Reshaping a nanobody against a DNA repair methyltransferase

The target is a methylated-DNA--protein-cysteine methyltransferase from the Terrabacteria group, possibly just one domain of it: MDGAGFQGRVAAAVAAIPPGTVSTYGEVAVEAGFTTGASRAVGNVLQRVEGLPWWRVVTASGRLVPGLEERHAQLLRAEGVALSAGRVGLPGARRPASSARPPAGEHR

The starting binder is a 116-residue nanobody: EVQLVESGGGQVETGGSLRLSCQASGSISSIKVIAWFRQRPGKEREFVATIRMSDGSTTYGSSVKGRFTISRDNAKSTVYLQMNSLKPEDTAVYYCYAFERRGGSWGQGTQVTVSS

Predicted complex (target, then binder):
């Protein structure tokens, strides 16, 4: 089993996300049978495999795809997904409210 | 665990139609999604279509949207891929894939050849 096996498992996991819900990149990786360490590779599959509901996948903090935030939000709102401050609210997600600042040099 | 048997491949002229079948057996209650992929000569595998078993929702690859339809017959434990308006570019080995909690299973593949 090669890259097609990974691609197939990730594509199926993304396709299993119900309309009007979201999953994180890490959750997709685990659902596909890998670890959360495969989260970046999930992003690569979403770019390569056309037709997947990519807008249903967000970061662990609920962040949308950088550079595509308006389009991504539009697709999510069309499915009834609520956004707050440009992010999807996730169960168990911990915002860095106590620190209040993003890490220096990282604005993704 | 889960076994998949594809059928319905063959040779057809441009503009023609074929219906592929993917019959699942074994622990089929564990299947969450059934998908079709294809591998054209010299290319990576390409996503074609999915159907989610919980609610029947479907997704299609852009190159086949509007021409191909995935469907299921739960009584026969079978998922179909209806392929209409076939083009030479659709020539490929078509694979059925079942996604389940413990990983996934591929079928053996069925050849589709579309002649001019």
């Amino acid at each position: 089993m090669d890259g097609a096996g990974f691609q197939g498992r990730v594509a199926a996991a993304v396709a299993a996300i119900p309309p009007g819900t979201v999953s994180t990149y890490g959750e997709v990786a685990v659902e596909a049978g890998f670890t959360t360490g495969a989260s970046r590779a999930v992003g690569n599959v979403l770019q390569r495999v056309e037709g997947l509901p990519w807008w249903r996948v967000v970061t662990a903090s609920g962040r949308l795809v950088p550079g595509l935030e308006e389009r991504h939000a539009q697709l999510l709102r069309a499915e009834g997904v609520a956004l707050s401050a440009g992010r999807v609210g996730l169960p168990g997600a911990r915002r860095p409210a106590s620190s209040a600042r993003p890490p220096a040099g990282e604005h993704r | 665990e889960v076994q998949l048997v594809e059928s319905g491949g063959g040779q057809v002229e441009t503009g023609g139609s074929l219906r592929l079948s993917c019959q699942a057996s074994g622990s089929i209650s564990s299947i969450k999604v059934i998908a079709w992929f294809r591998q054209r000569p010299g290319k990576e595998r390409e996503f074609v279509a999915t159907i989610r078993m919980s609610d029947g929702s479907t997704t299609y690859g852009s190159s086949v949207k509007g021409r191909f339809t995935i469907s299921r017959d739960n009584a026969k434990s079978t998922v179909y891929l209806q392929m209409n308006s076939l083009k030479p570019e659709d020539t490929a080995v078509y694979y059925c894939y079942a996604f389940e909690r413990r990983g996934g299973s591929w079928g053996q593949g069925t050849q589709v050849t579309v002649s001019s």

The site on the target combines an alanine-rich helical stretch from Gly8 to Ala16, loop residues around Pro18 and Val49 to Leu52, and charged residues including Glu31, Arg48 and Arg56. Numbering runs sequentially along each chain, with no antibody scheme. Every structure and binding outcome here comes from prediction, and nothing has been measured. Each mutant is compared with the parent, meaning the best design so far.

1. Is Tyr97→Asp/Phe99→Met likely to make the binder stickier toward the target? No, it is predicted to be less sticky. These replacements trade two aromatic rings in the binder's CDR3 loop for an acid and a flexible thioether. Neither the starting design nor the mutant has a reliable pose, so contacts cannot explain the loss.

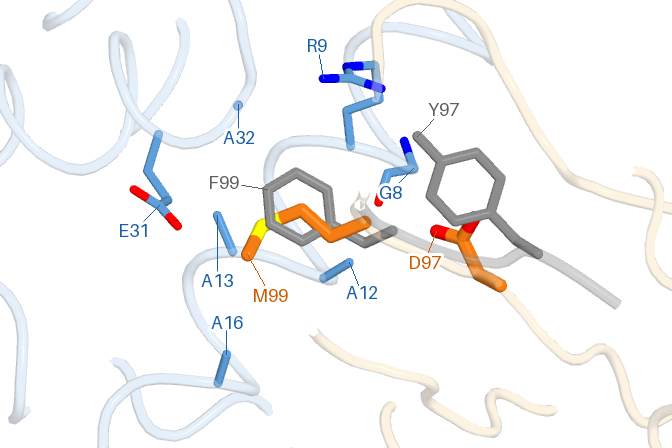
Tyr97→Asp/Phe99→Met near target Arg9, Ala12 and Ala13, with old side chains in gray, new ones in orange and target residues in blue. The close-ups each come from a single predicted structure, whose polar contacts are dashed; the discussion ignores those that don't recur across predictions.

2. Does Phe99→Tyr favour binding or disfavour it? Neither, the prediction suggests. The replacement adds only a hydroxyl to the CDR3 ring, and the binder's placement remains uncertain. The parent stays.

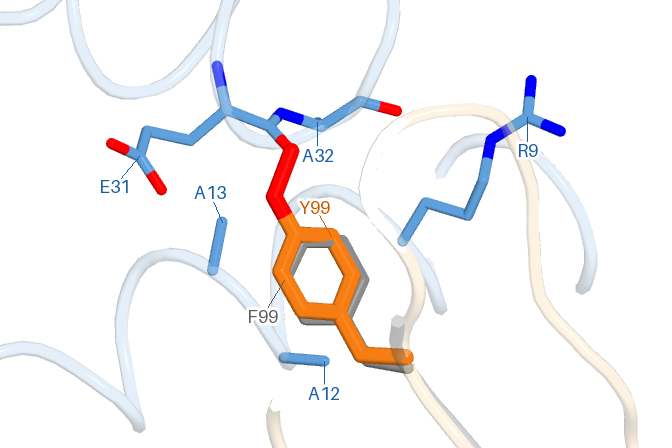
Phe99→Tyr with target Arg9, Ala12, Ala13 and Glu31.

3. Would the Thr50→Trp mutant bind less well than the parent? Yes, it is expected to. A small CDR2 side chain becomes the largest available, which might crowd its surroundings, though there is no dependable pose to check this against.

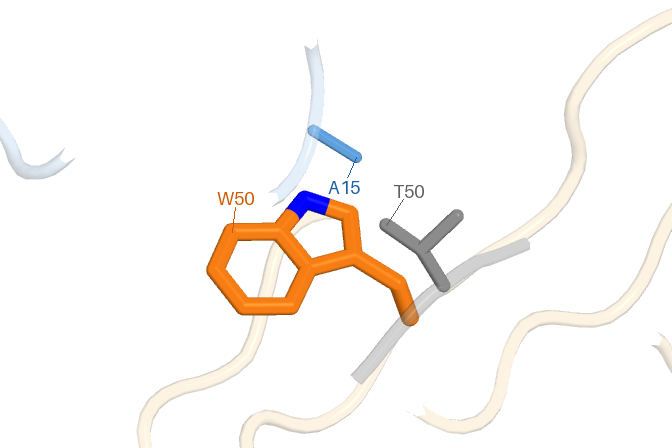
Thr50→Trp beside target Ala15.

4. Does Ser54→Ala/Thr59→Asp make the binder stick better? Yes, predicted binding improves, and a definite pose emerges. In CDR2, Asp59 forms a salt bridge with target Arg56, while Ala54 makes no lasting contact. The charge pair is the natural explanation, but the replacements arrive together, so their shares are unknown. Both go into the new parent.

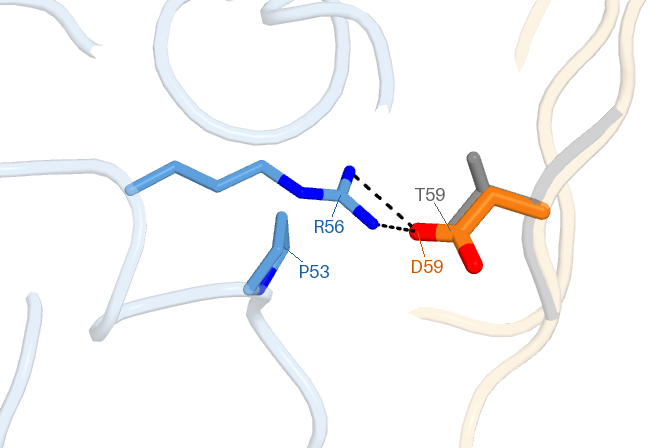
Thr59→Asp with target Pro53 and Arg56, the old binder overlaid on the new pose.

5. Would Arg102→Lys compromise the binder's hold? Probably not, as the modelled hold stays about the same. Both side chains are positive, and neither consistently reaches the target from this CDR3 position. The binder's framework Phe37 loses its contact with target Leu52, at no apparent cost. Arg102 stays.

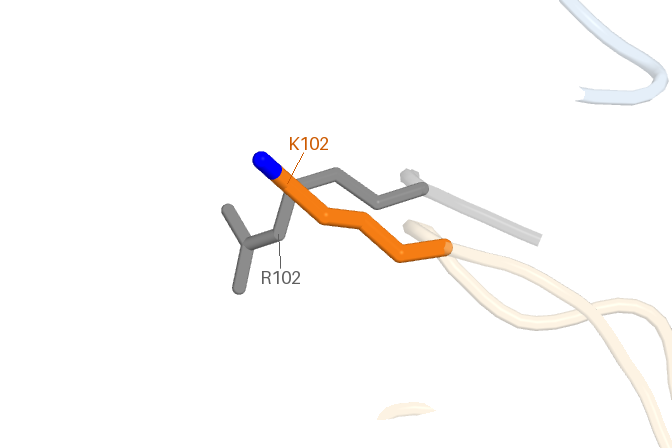
Arg102→Lys, with no target residue near enough to draw.

6. Is Phe99→Arg likely to make the binder stickier? No, it is predicted to be far less sticky. The parent's Phe99 rests against target Ala13, Ala16 and Glu31, whereas the mutant has no trustworthy pose. Glu31 might look like a partner for arginine, but the alanines probably make this a poor place to bury a charge.

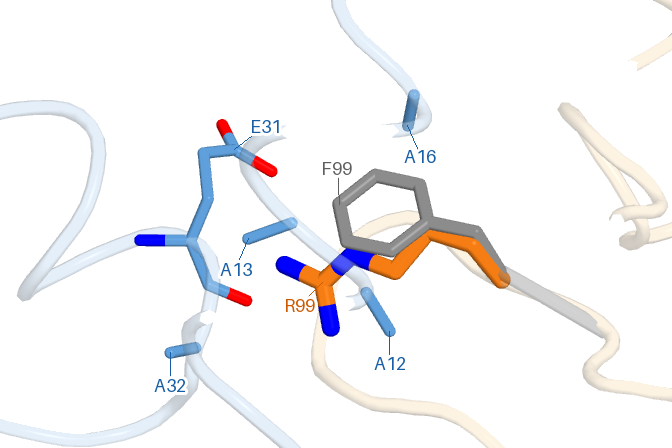
Phe99→Arg overlaid on the parent's pose, near target Ala13, Ala16 and Glu31.

7. Does Phe99→Leu favour binding or disfavour it? It strongly favours it in the model. Leu99 gives up the ring's contacts with target Ala16 and Glu31, keeps Ala13 and picks up Arg9 and Ala12. Elsewhere, binder Lys32 gains a salt bridge with target Glu31, binder Thr50 meets target Ala15, and binder Phe37 moves from target Ala12 and Leu52 to Val49. A compact, branched hydrophobe seems to seat the whole binder better against the helix. This mutant becomes the parent.

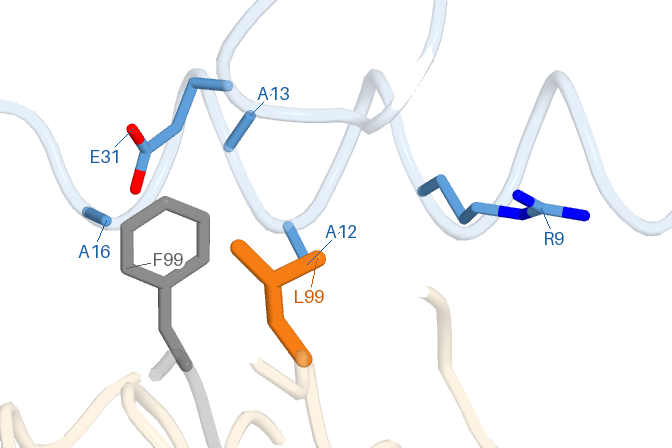
Phe99→Leu with target Arg9, Ala12, Ala13, Ala16 and Glu31.

8. Would the Gly103→Ala mutant bind less well than the parent? Yes, the prediction is for weaker binding. Either residue only grazes target Arg9, but binder Leu99 loses its packing on that arginine while binder Arg102 gains a contact with target Gly33. The added methyl may nudge CDR3 out of its preferred shape, so glycine stays.

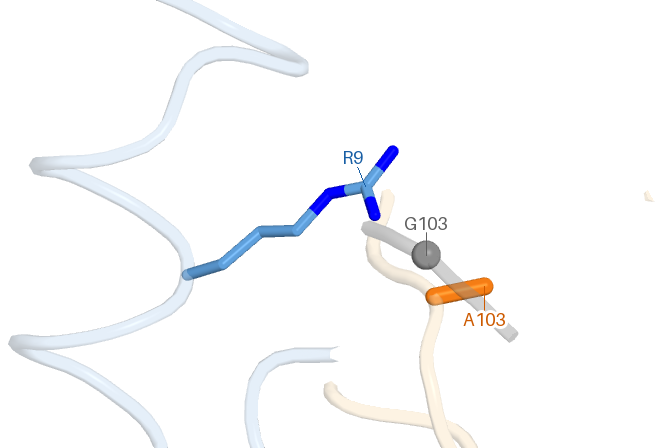
Gly103→Ala beside target Arg9.

9. Does Gly104→Lys make the binder stick better? No, computed binding becomes much worse. This CDR3 glycine just brushes target Arg9, and with lysine the pose is no longer reliable. A long, positive side chain could crowd the helix or repel the arginine, and the loop may also need glycine's flexibility.

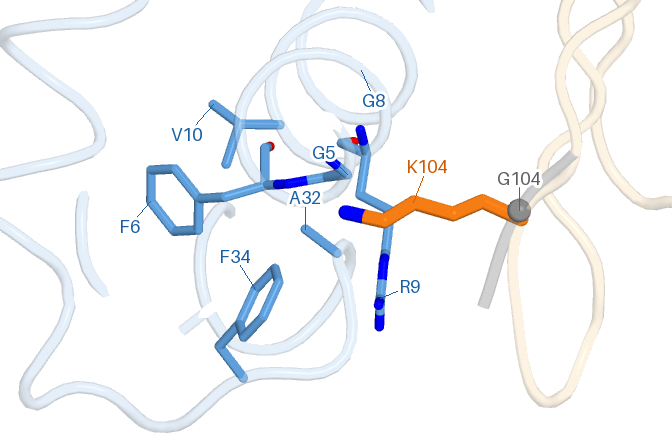
Gly104→Lys overlaid on the parent's pose, near target Gly5, Gly8 and Arg9.

10. Would Arg52→Tyr compromise the binder's hold? Yes, severely, according to the prediction. From CDR2, Arg52 hydrogen-bonds to the backbone of target Ala15, Ala16 and Ile17 and lies against Ala16 and Pro18. Tyrosine loses the Ala16 bond, although it extends the packing to Ile17 and Pro19 and removes a positive charge near target Arg56. Farther away, binder Arg45 loses its backbone bond to target Glu50, Phe37 shifts from target Val49 to Ala12, and Thr50 leaves target Ala15. A new hydrogen bond from binder Glu44 to target Gln7 apparently cannot compensate. The ring may fit locally at the expense of the wider interface.

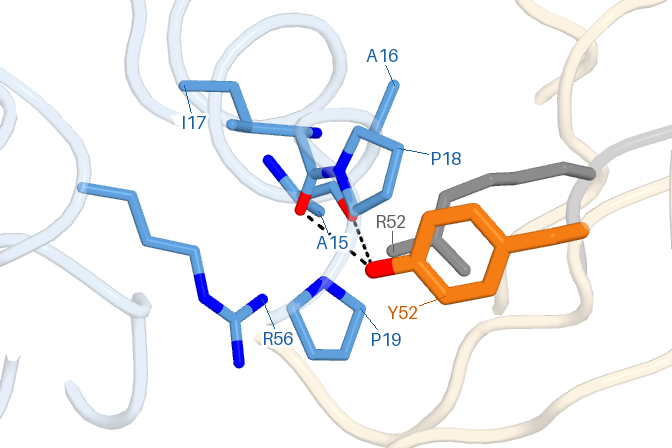
Arg52→Tyr with target Ala15 through Pro19 and Arg56.

11. Is Asp59→Thr/Glu100→Arg likely to make the binder stickier? No, it is expected to be far less sticky. The salt bridge to target Arg56 disappears, leaving Thr59 in faint contact with target Gly51. In CDR3, Glu100 has no steady partner, and its replacement only skims target Glu31. Binder Arg52 also stops packing against target Ala16. The loss fits an important role for Asp59, though Arg100 could share the blame.

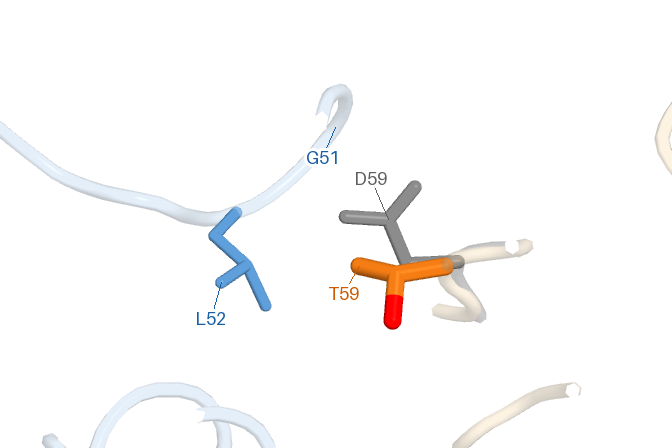
Asp59→Thr with target Gly51 and Leu52, the old binder overlaid on the new pose.

12. Does Tyr97→Trp favour binding or disfavour it? It is predicted to disfavour it heavily. Tyr97 lies against target Gly8, Arg9 and Ala12 and hydrogen-bonds to the Arg9 backbone. With tryptophan, no clear pose survives, perhaps because the double ring is too large to sit so close to the helix.

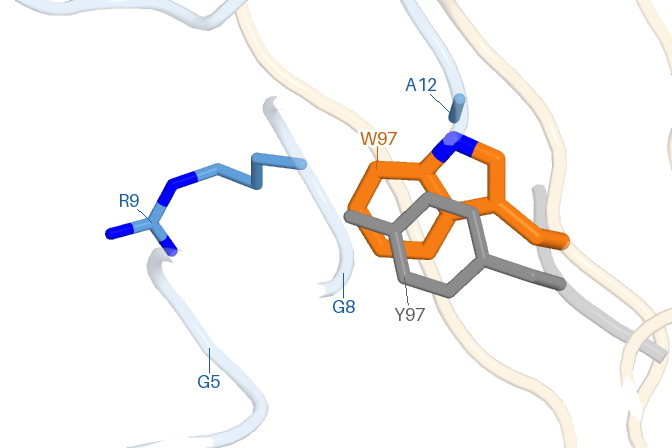
Tyr97→Trp with target Gly5, Gly8, Arg9 and Ala12.

13. Would the Leu99→Gly/Gly104→Arg mutant bind less well than the parent? Yes, far less well in the model, and its placement becomes uncertain. One replacement removes the side chain covering target Arg9, Ala12 and Ala13. The other adds bulk and positive charge beside Arg9, as Lys104 does. Either could be responsible.

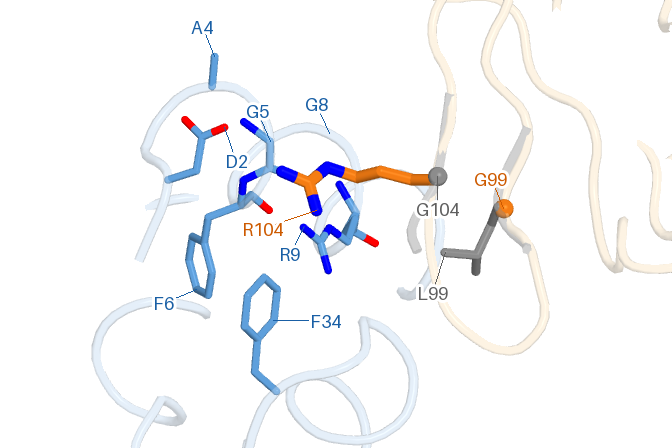
Leu99→Gly/Gly104→Arg overlaid on the parent's pose, near target Gly5, Gly8 and Arg9.

14. Does Met53→Ala make the binder stick better? Yes, predicted binding improves. Neither residue makes a steady contact with the target, so the contacts offer no explanation. An indirect effect on CDR2, next to the binder's Arg52, is possible. Ala53 is carried forward.

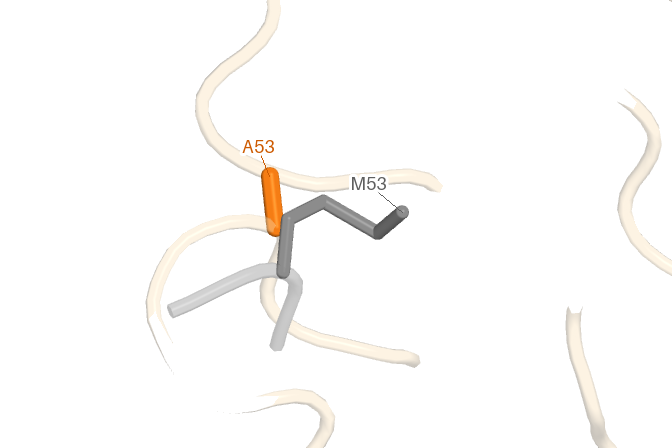
Met53→Ala, with no target residue within drawing range.

15. Would Tyr97→Phe compromise the binder's hold? That is unlikely, since the modelled hold tightens. Phenylalanine keeps the packing on target Gly8, Arg9 and Ala12 and gives up the hydrogen bond to the Arg9 backbone. Burying a hydroxyl has a cost in lost contact with water, and that bond may not repay it. Phe97 joins the parent.

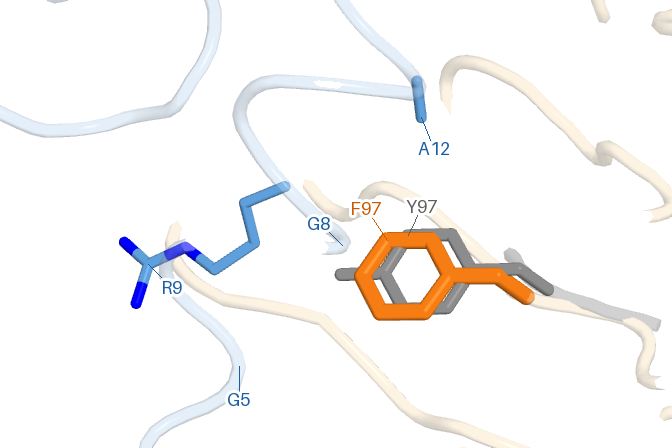
Tyr97→Phe with target Gly5, Gly8, Arg9 and Ala12.

16. Is Phe97→Arg likely to make the binder stickier? No, it is predicted to be much less sticky, with no dependable pose. A flat, nonpolar ring gives way to a flexible positive side chain beside target Arg9. Lost packing and charge repulsion are both plausible causes.

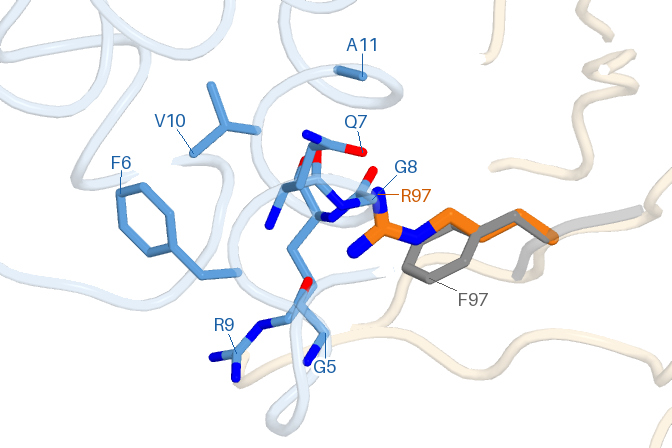
Phe97→Arg overlaid on the parent's pose, beside target Gly5 through Ala11.

17. Does Phe97→Met favour binding or disfavour it? The prediction disfavours it. Methionine still packs against target Arg9 and Ala12 but misses Gly8. Glycine leaves the helix backbone exposed, and a single flat ring probably covers that spot better than a narrow chain does. Phe97 stays.

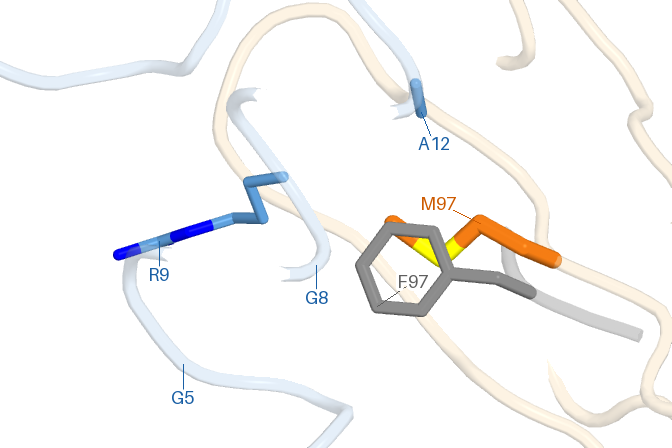
Phe97→Met with target Gly5, Gly8, Arg9 and Ala12.

18. Would the Arg52→Leu/Leu99→Tyr mutant bind less well than the parent? Yes, it is expected to bind far less well, and the pose becomes unreliable. Leucine's side chain cannot reproduce the hydrogen bond from Arg52 to the target's Ala16 backbone. Tyrosine puts a ring back at 99, where leucine outperforms phenylalanine. The two effects cannot be separated.

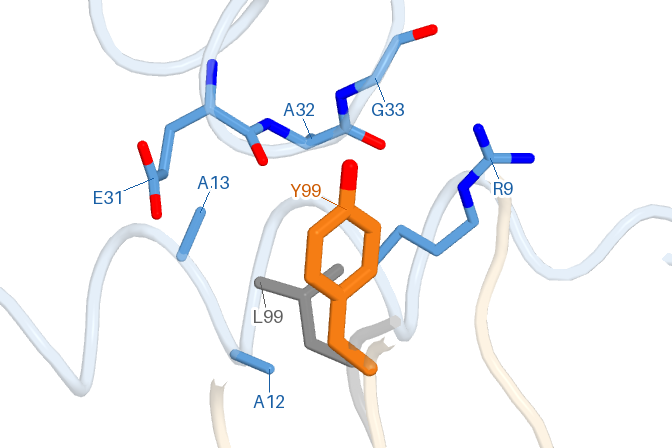
Leu99→Tyr overlaid on the parent's pose, near target Arg9, Ala12, Ala13 and Glu31.

The best design overall is mutant 15, carrying Met53→Ala/Ser54→Ala/Thr59→Asp/Tyr97→Phe/Phe99→Leu. It has a confidently modelled interface and far better predicted binding than the start: EVQLVESGGGQVETGGSLRLSCQASGSISSIKVIAWFRQRPGKEREFVATIRAADGSTDYGSSVKGRFTISRDNAKSTVYLQMNSLKPEDTAVYYCFALERRGGSWGQGTQVTVSS

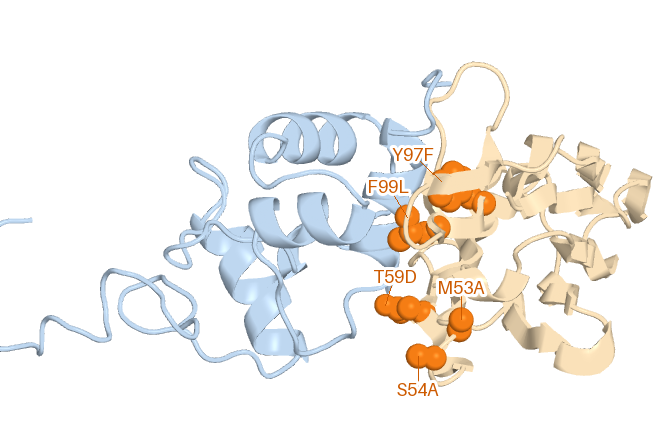
The final complex, with the target in pale blue, the binder in pale orange and side chains that differ from the start as orange spheres.

So what does this target want? The predictions favour closely fitted, nonpolar side chains against its helix: Phe at binder position 97 over target Gly8, Arg9 and Ala12, and Leu at 99 over Arg9, Ala12 and Ala13. Around that core they favour polar partners, with binder Arg52 bonding to the target's Ala16 backbone and an acid at 59 facing target Arg56. Alanine is preferred to methionine at binder position 53, for reasons the contacts do not reveal.

Unchanged residues carry the rest of the modelled interface. Binder Lys32 and Glu44 form salt bridges with target Glu31 and Arg48, and binder Arg45 and Phe47 make backbone bonds with target Glu50. Binder Val33, Phe37, Phe47, Thr50 and Trp106 add packing along the helix and the nearby loop.

The predictions argue against positive side chains at binder positions 97, 99 and 104, tryptophan at 97, and tyrosine at 52. They also favour leaving Gly103 and Gly104 alone. On this surface, a side chain of the appropriate size and shape appears to matter more than an extra contact.